# Nanobody mutations against the UPF0102 protein BCB69_01265

The target was the UPF0102 protein BCB69_01265 from Dialister.

Target sequence: MNKFYLGRLGELLTIQYLKAKGYKLLIHSYKRAHGEIDLIMQDKDVLVFIEVKTRSSKYFGEPIESVTMHKIQKIRFTAKQFLIEKDIHNKEVRFDVVEVKLYQGKNAKFRHIRNAF

Starting nanobody, numbered sequentially along the chain: QVQLQESGGGVVGPGGSLRLACAFSGRTSSIYSGAWFRQTPGEERDFVAAINLKFGFTSYGDFVEGRFTITRDNAKNTVNLQMNFLKPEDTADYYCAADLDILKGDSWDYWGQGTQVTVSS

This is the structural model for those sequences.
């Protein structure tokens, strides 16, 4: 499975995982000229912008890279564009990171970092 | 439309095992995920386990601690939960659930009626 399909699989599995925790999916892959947000979901009354980082067992020995400041700025800017586009006001927002580890035997493990930035 | 029917609940002693089955009928080819939840009276539903029916990946609630295994049988349209090393705190109504469209916003579209599991000492 190439890295493009691996990342997409991680996003789909994250959606499944968070829906089981009571989240609702609003948008998968929100792209604008200024950046991309992997998932936009809702946790009760909180709007959650999520960056998904996926690794397979082939790459477990490599360090998981932190989200760079430049990427954080792009995500925050793109999130503002989403709020403007949807005419959303006075809504609590949150930025999360979900790390997905994919194991042989088709077991997925998640590390959900709330308020990551 | 999708309909879900659980079976396999019952009474066992501590350390015992049960196997729950969830049979799907109707538009089963559109089911993306199957899952099990549990609920005791007066409490919120707890997530037990889920399986992605397309890719086969599984996930579990923290309290499972390796004691339960979710599997699928796509030919029979079932999702099964093998429960081992049962404890009194596992006593609950167990519900299967299905999510038809992972890209739709609502959490878990369809639910079964539930099957009671009682672990008595």
């Amino acid at each position: 499975m190439n890295k493009f399909y691996l990342g997409r699989l991680g996003e789909l599995l994250t959606i499944q995982y968070l829906k089981a925790k009571g989240y609702k999916l609003l948008i998968h892959s929100y792209k604008r000229a200024h950046g991309e947000i992997d998932l936009i979901m809702q946790d009760k009354d909180v709007l959650v912008f999520i960056e998904v980082k996926t690794r397979s067992s082939k790459y477990f020995g490599e360090p998981i890279e932190s989200v760079t400041m430049h990427k954080i700025q792009k995500i925050r800017f793109t999130a503002k564009q989403f709020l403007i586009e949807k005419d959303i006001h006075n809504k609590e927002v949150r930025f999360d990171v979900v790390e997905v580890k994919l194991y042989q035997g088709k077991n997925a493990k998640f590390r959900h970092i709330r308020n990551a930035f | 439309q999708v309909q879900l029917q659980e079976s396999g609940g019952g009474v066992v002693g501590p350390g015992g095992s049960l196997r729950l089955a969830c049979a799907f009928s109707g538009r089963t080819s559109s089911i993306y995920s199957g899952a099990w939840f549990r609920q005791t009276p007066g409490e919120e539903r707890d997530f037990v386990a889920a399986i992605n029916l397309k890719f086969g990946f599984t996930s579990y609630g923290d309290f499972v601690e390796g004691r339960f295994t979710i599997t699928r049988d796509n030919a029979k349209n079932t999702v099964n939960l093998q429960m081992n090393f049962l404890k009194p705190e596992d006593t609950a109504d167990y519900y299967c659930a299905a999510d038809l469209d992972i890209l739709k916003g609502d959490s878990w579209d369809y639910w079964g009626q539930g099957t009671q599991v009682t672990v008595s000492s």

All structures and outcomes described here were predicted by computation, and none was measured.

## F57M and G105S

In the binder's CDR2, F57 lay against target L9, L13, L102 and K106, while G105 in CDR3 shared a backbone hydrogen bond with target L25. Mutating both gave a predicted loss against the starting design. The candidate could not be placed reliably on the target, leaving the cause unresolved.

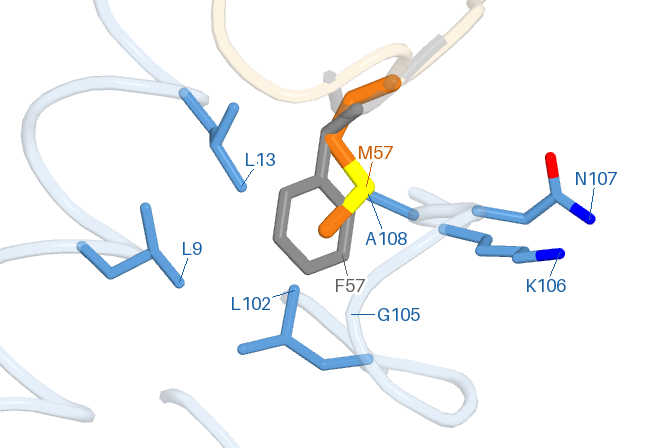
F57M near target L9, L13, L102 and K106, with the old side chain gray, the new one orange and target residues blue. Only one of the repeated predictions is pictured each time, with dashes for its possible hydrogen bonds; the text follows the consensus of the predictions, so the two can differ.

## S33G and G105A

Binder S33, in CDR1, touched and hydrogen-bonded to target Q16, and binder G105 bonded to L25. The pair was predicted to be tolerated but was not kept. A105 retained its bond. G33 only grazed Q16, but binder I51 gained a backbone bond to it, and N52 and F55 reached target L13 and L12, possibly compensating.

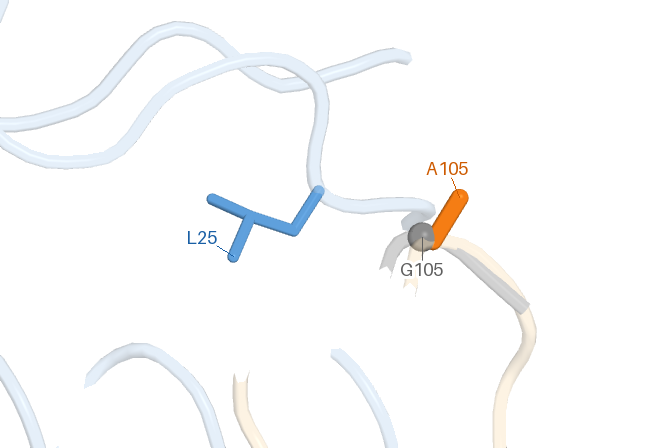
G105A beside target L25.

## S33T and N52H

Binder S33 and N52 (CDR2) both hydrogen-bonded to target Q16. Replacing them was expected to hurt. No dependable binding geometry emerged, although two larger side chains may have crowded Q16.

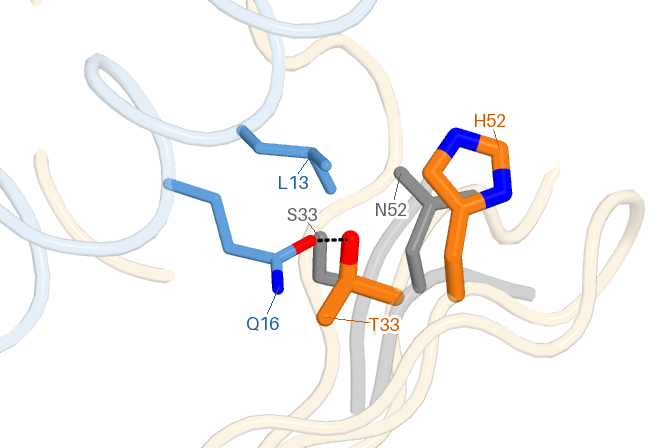
S33T and N52H with target L13 and Q16.

## S33Y and D99Q

Binder S33 bonded to target Q16, and D99 in CDR3 formed a salt bridge with target K19. This candidate produced a large predicted loss. Its placement was uncertain, so neither tyrosine's bulk nor the missing charge could be singled out.

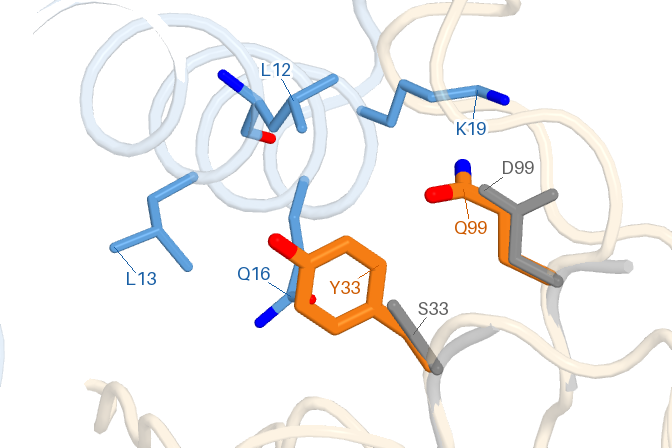
S33Y and D99Q, laid onto the earlier design's pose, with target L12, L13, Q16 and K19.

## N52Q

This mutation lengthened the binder amide that bonded to target Q16. It was predicted to strengthen binding, and the candidate became the running best. Q52 made no consistent target contact, binder S33 lost its packing against Q16, and S107 lost a bond to the target Y23 backbone. The contacts did not explain the gain.

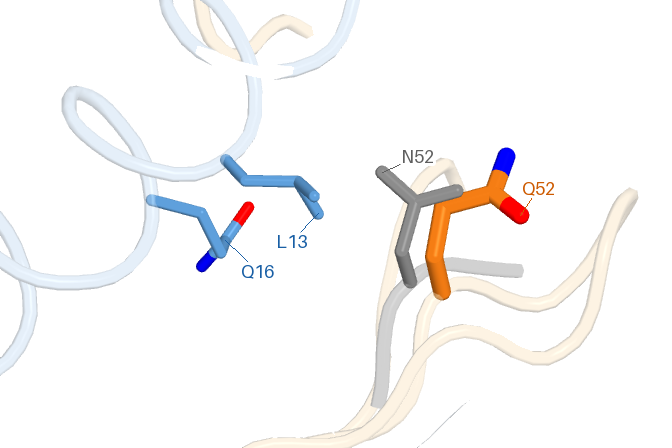
N52Q near target L13 and Q16.

## D99L and G105P

Binder D99 paired with target K19, and binder G105 bonded to the L25 backbone. Together the mutations gave a predicted gain and were carried forward. L99 only brushed Q16 and K19, so the salt bridge appeared dispensable. P105 kept the L25 bond, and binder S107 gained one to the K19 backbone, while F57 left target L13. Proline may have stiffened the loop in a useful shape, but its effect was not isolated.

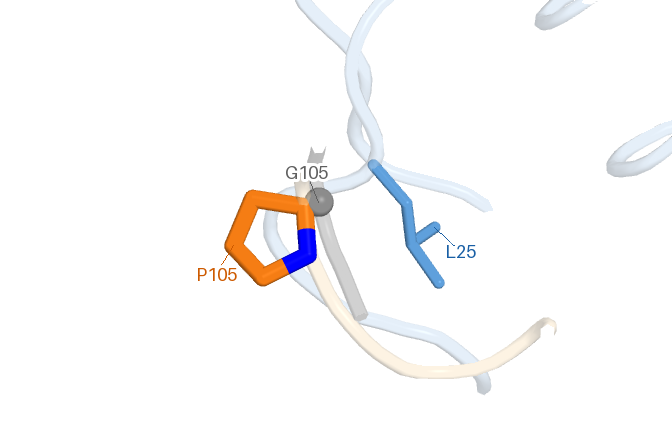
G105P beside target L25.

## Y32F and W108Y

Binder Y32 in CDR1 lightly touched target L12 and Q16, while W108 in CDR3 rested against Q16 and K19. The pair was predicted to be strongly damaging. F32 remained peripheral, but the binder shifted, Y108 lay against target A20, and framework F47 lost target Y17. The broad tryptophan ring may have helped seat the binder, though Y32F could also have contributed.

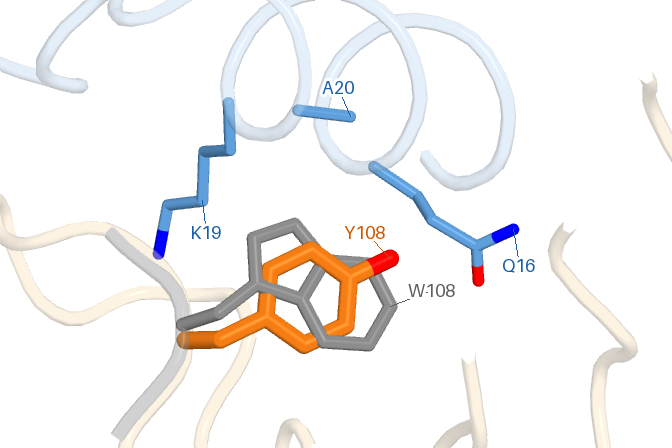
W108Y with target Q16, K19 and A20.

## F57Y and I102V

Binder F57 contacted target L9, G105 and K106. In CDR3, I102 lay against target L12, I15 and Q16 and bonded to K19 through its backbone. The mutations were predicted to be advantageous and entered the running best. Y57 added target L13. V102 gave up L12, but binder L103 picked it up and L99 settled against Q16. Closer packing along the target helix plausibly explained the joint gain.

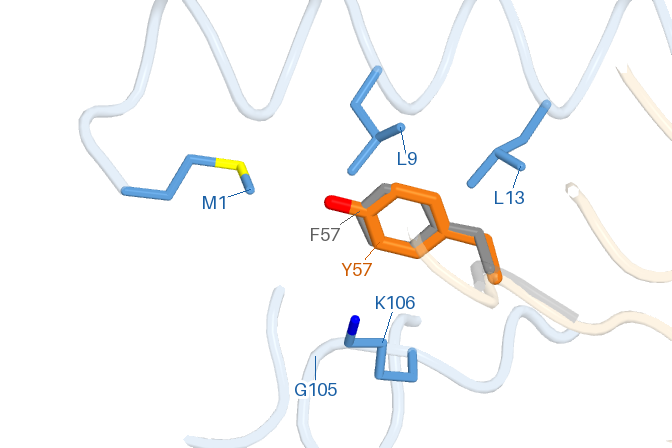
F57Y among target M1, L9, L13, G105 and K106.

## Y57H and P105T

Binder Y57 covered target L9, L13, G105 and K106, and P105 bonded to the L25 backbone. A large predicted loss followed. H57 bonded to the target G105 backbone but kept its packing only with L9. T105 bonded to K19 instead of L25, and binder D101, K104 and D106 lost their backbone bonds to K19. Both loops thus lost contacts, and either could have been responsible.

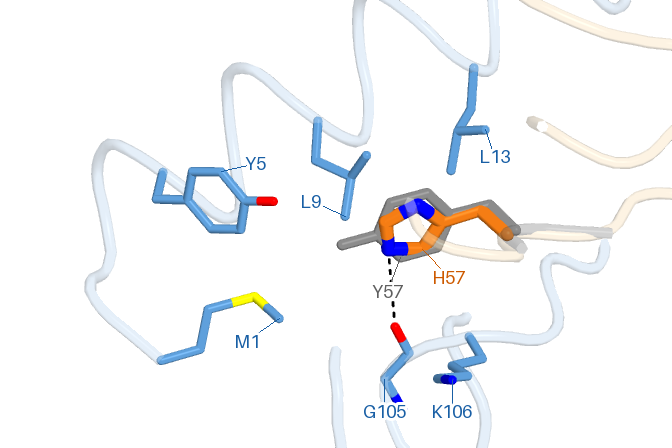
Y57H with target M1, Y5, L9, L13, G105 and K106.

## Y57L

Here only binder Y57 changed, at its patch of target L9, L13, G105 and K106. Leucine was predicted to weaken binding greatly. It reached all but G105, yet binder F47, L99 and S107 lost contacts with target Y17, Q16 and K19, respectively. Hydrophobicity alone seemed insufficient, and the broad, flat ring may have held the wider interface in position.

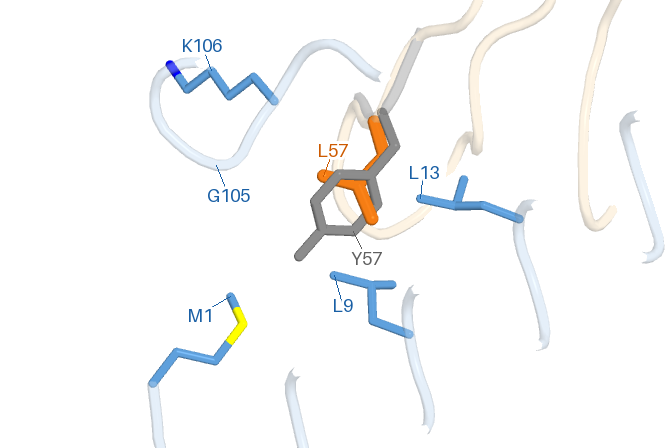
Y57L with target M1, L9, L13, G105 and K106.

## D106G

Binder D106 in CDR3 bonded to target K19 through its backbone. Removing its side chain was predicted to be neutral, and the running best stood. G106 only skimmed K19 and Y23, and binder D101 and S107 lost bonds to K19. The aspartate and these particular bonds therefore appeared nonessential.

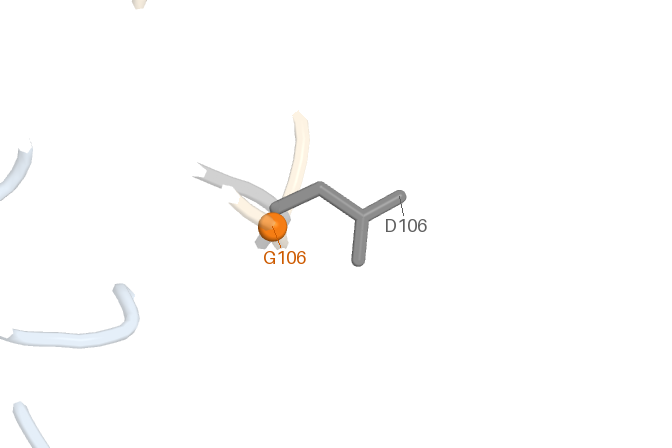
D106G, with no target residue close enough to be drawn.

## T58E and K104Y

Binder T58 in CDR2 paired with the backbone of target K106 and A108 and also hydrogen-bonded to N107. Binder K104 made a backbone bond to K19. The candidate was expected to hurt considerably. The backbone bonds survived at both positions, but the N107 bond disappeared, binder D101 and S107 released K19, and L103 left target L12. Either larger side chain may have disturbed the fit.

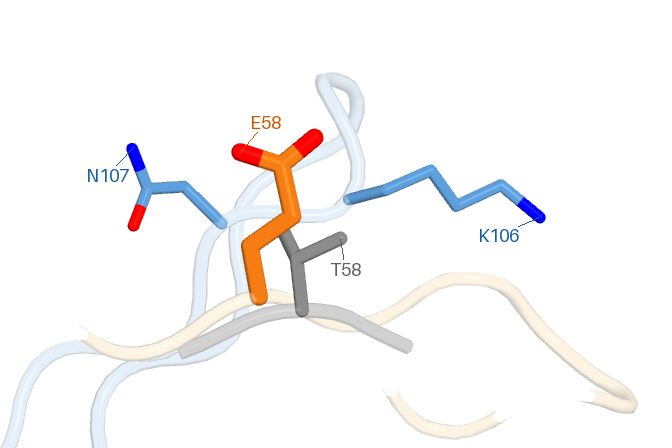
T58E beside target K106 and N107.

## Q52T and D106N

Binder Q52 had no persistent target contact, and D106 made a backbone bond to K19. This pair was expected to help and became the running best. T52 lightly touched target L13 and Q16, and N106 kept its bond, while binder D101 lost K19 and W108 lost A20. These changes offered no clear reason for the gain.

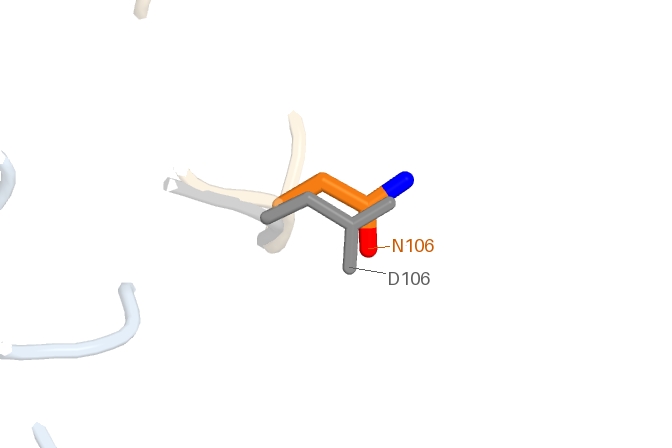
D106N, with no target residue near enough to appear.

## P105R

By this stage, binder P105 only brushed target K19, K24 and L25. Arginine was predicted to be tolerated, without displacing the running best. It lay along K24 and restored the L25 backbone bond, and binder D101 regained K19. Those contacts may have been offset by lost rigidity or by the positive charge beside K24.

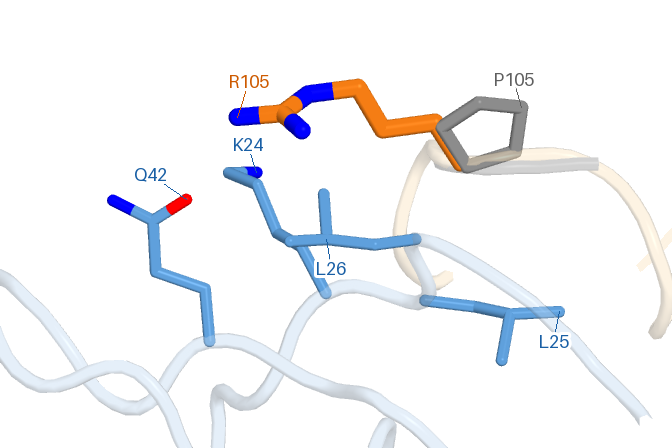
P105R with target K24, L25, L26 and Q42.

## T52V

Binder T52 made glancing contact with target L13 and Q16. Exchanging its hydroxyl for a methyl left predicted binding about the same, and threonine stayed. V52 touched the same residues just as lightly, suggesting that the hydroxyl mattered little. Binder T58 lost its bond to target N107 at no evident cost.

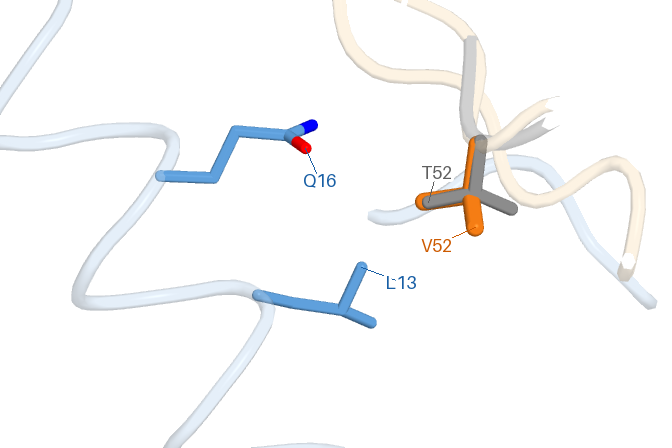
T52V near target L13 and Q16.

## S59R

Binder S59 in CDR2 sat against target F110. Arginine there was predicted to be highly damaging. It touched both F110 and Y17, but binder F47 lost Y17 and L99 lost Q16. The long, charged side chain probably intruded on space needed for close packing.

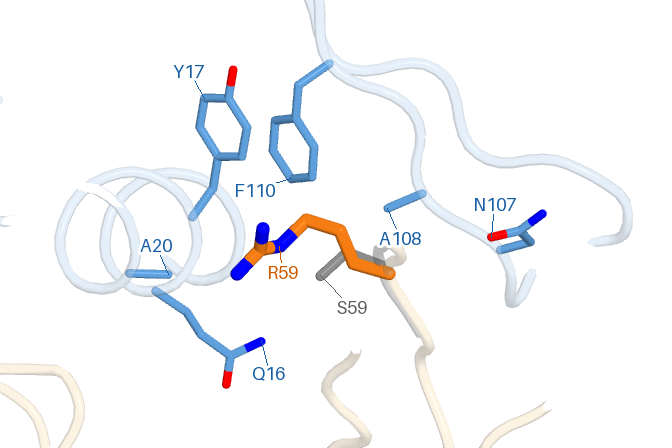
S59R among target Q16, Y17, A20, N107, A108 and F110.

## T58S

Binder T58 bonded to target N107 and to the backbone of K106 and A108. Serine gave neither a predicted gain nor a loss and was not adopted. The N107 bond vanished while the backbone pairing remained, suggesting that the pairing was the more important interaction.

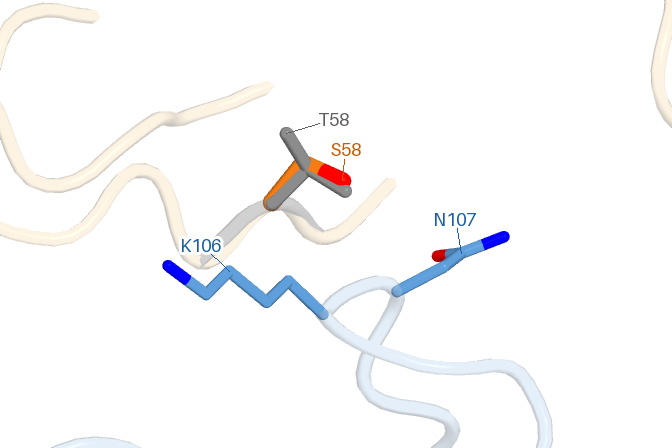
T58S beside target K106 and N107.

## Y57M and N106D

Binder Y57 lay against target L9, L13, L102 and K106, and binder N106 made a backbone bond to K19. The mutations were predicted to weaken binding. M57 touched target L13, G105 and K106 but lost L9 and L102. D106 kept the bond, and binder W108 regained A20. Losing the ring was a plausible cause, as with Y57L, but the restored aspartate may have contributed.

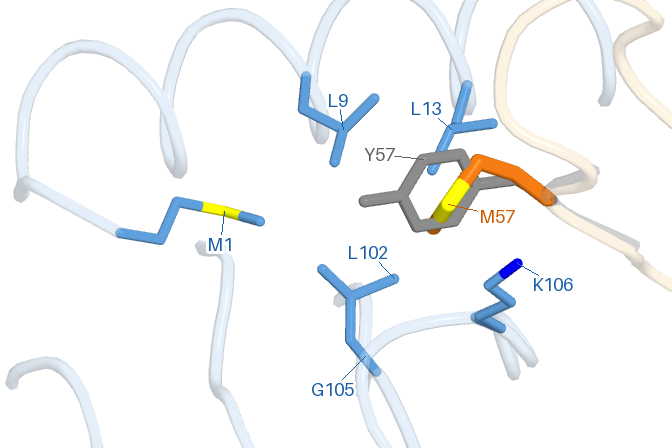
Y57M with target M1, L9, L13, L102, G105 and K106.

## T58H and S59E

Binder T58 bonded to target K106, N107 and A108, and S59 touched F110. The result was a large predicted loss. H58 kept the backbone pairing, lay against K106 and N107, and traded the N107 bond for one to the target G105 backbone. E59 reached Y17 while binder F47 lost it, echoing S59R despite the opposite charge. This suggested crowding at position 59, although T58H was not tested alone.

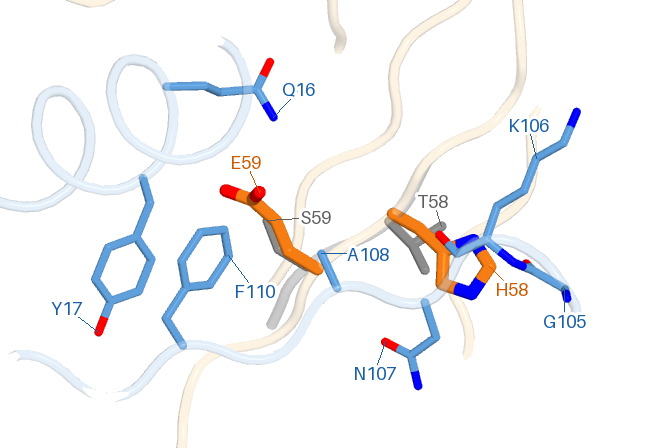
T58H and S59E with target Q16, Y17, K106, N107, A108 and F110.

## The overall best design

The best candidate was the one obtained with Q52T and D106N. Relative to the start it carried N52T, F57Y, D99L, I102V, G105P and D106N, with a large predicted gain and a confidently modelled interface.

Final sequence: QVQLQESGGGVVGPGGSLRLACAFSGRTSSIYSGAWFRQTPGEERDFVAAITLKFGYTSYGDFVEGRFTITRDNAKNTVNLQMNFLKPEDTADYYCAALLDVLKPNSWDYWGQGTQVTVSS

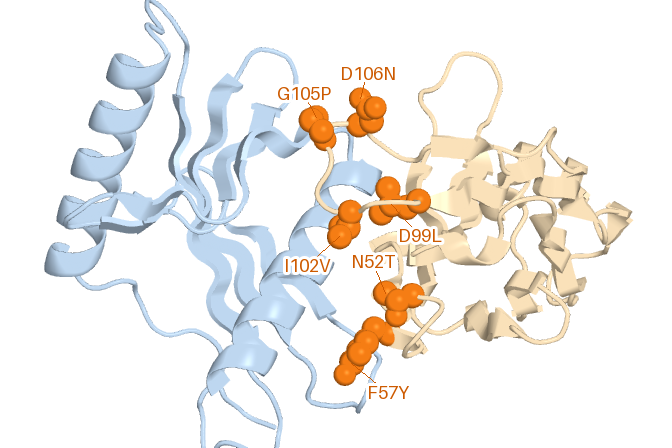
The final complex, with the target pale blue, the binder pale orange and side chains differing from the start as orange spheres.

## What the predictions favored on this target

In CDR2, the predictions favored a large aromatic ring at binder position 57, with tyrosine covering target L9, L13, L102 and K106. Threonine or serine at 58 supported backbone pairing with target K106 and A108, and a small serine at 59 fitted against F110. Position 52 needed no hydrogen bond to Q16 and accepted threonine or valine.

Along the target helix, the favored design placed hydrophobic L99, V102 and L103 against target L12, I15 and Q16, with L103 also reaching H28. Binder W108 covered Q16 and K19, S33 bonded to Q16, and framework F37 and F47 met A20, with F47 also touching Y17. Target K19 was held by backbone bonds from binder positions 102, 104 and 106, without needing the original salt bridge. Positions 105 and 106 were comparatively permissive.

The predictions most clearly disfavored leucine at binder position 57 and arginine at 59. Larger residues at 33, 58 and 104, glutamate at 59, histidine or methionine at 57, and a smaller ring at 108 also accompanied predicted losses, but only in paired mutations. Extra contacts at the mutated residue were no guarantee of a predicted gain, particularly when binder F47 lost its hold on target Y17.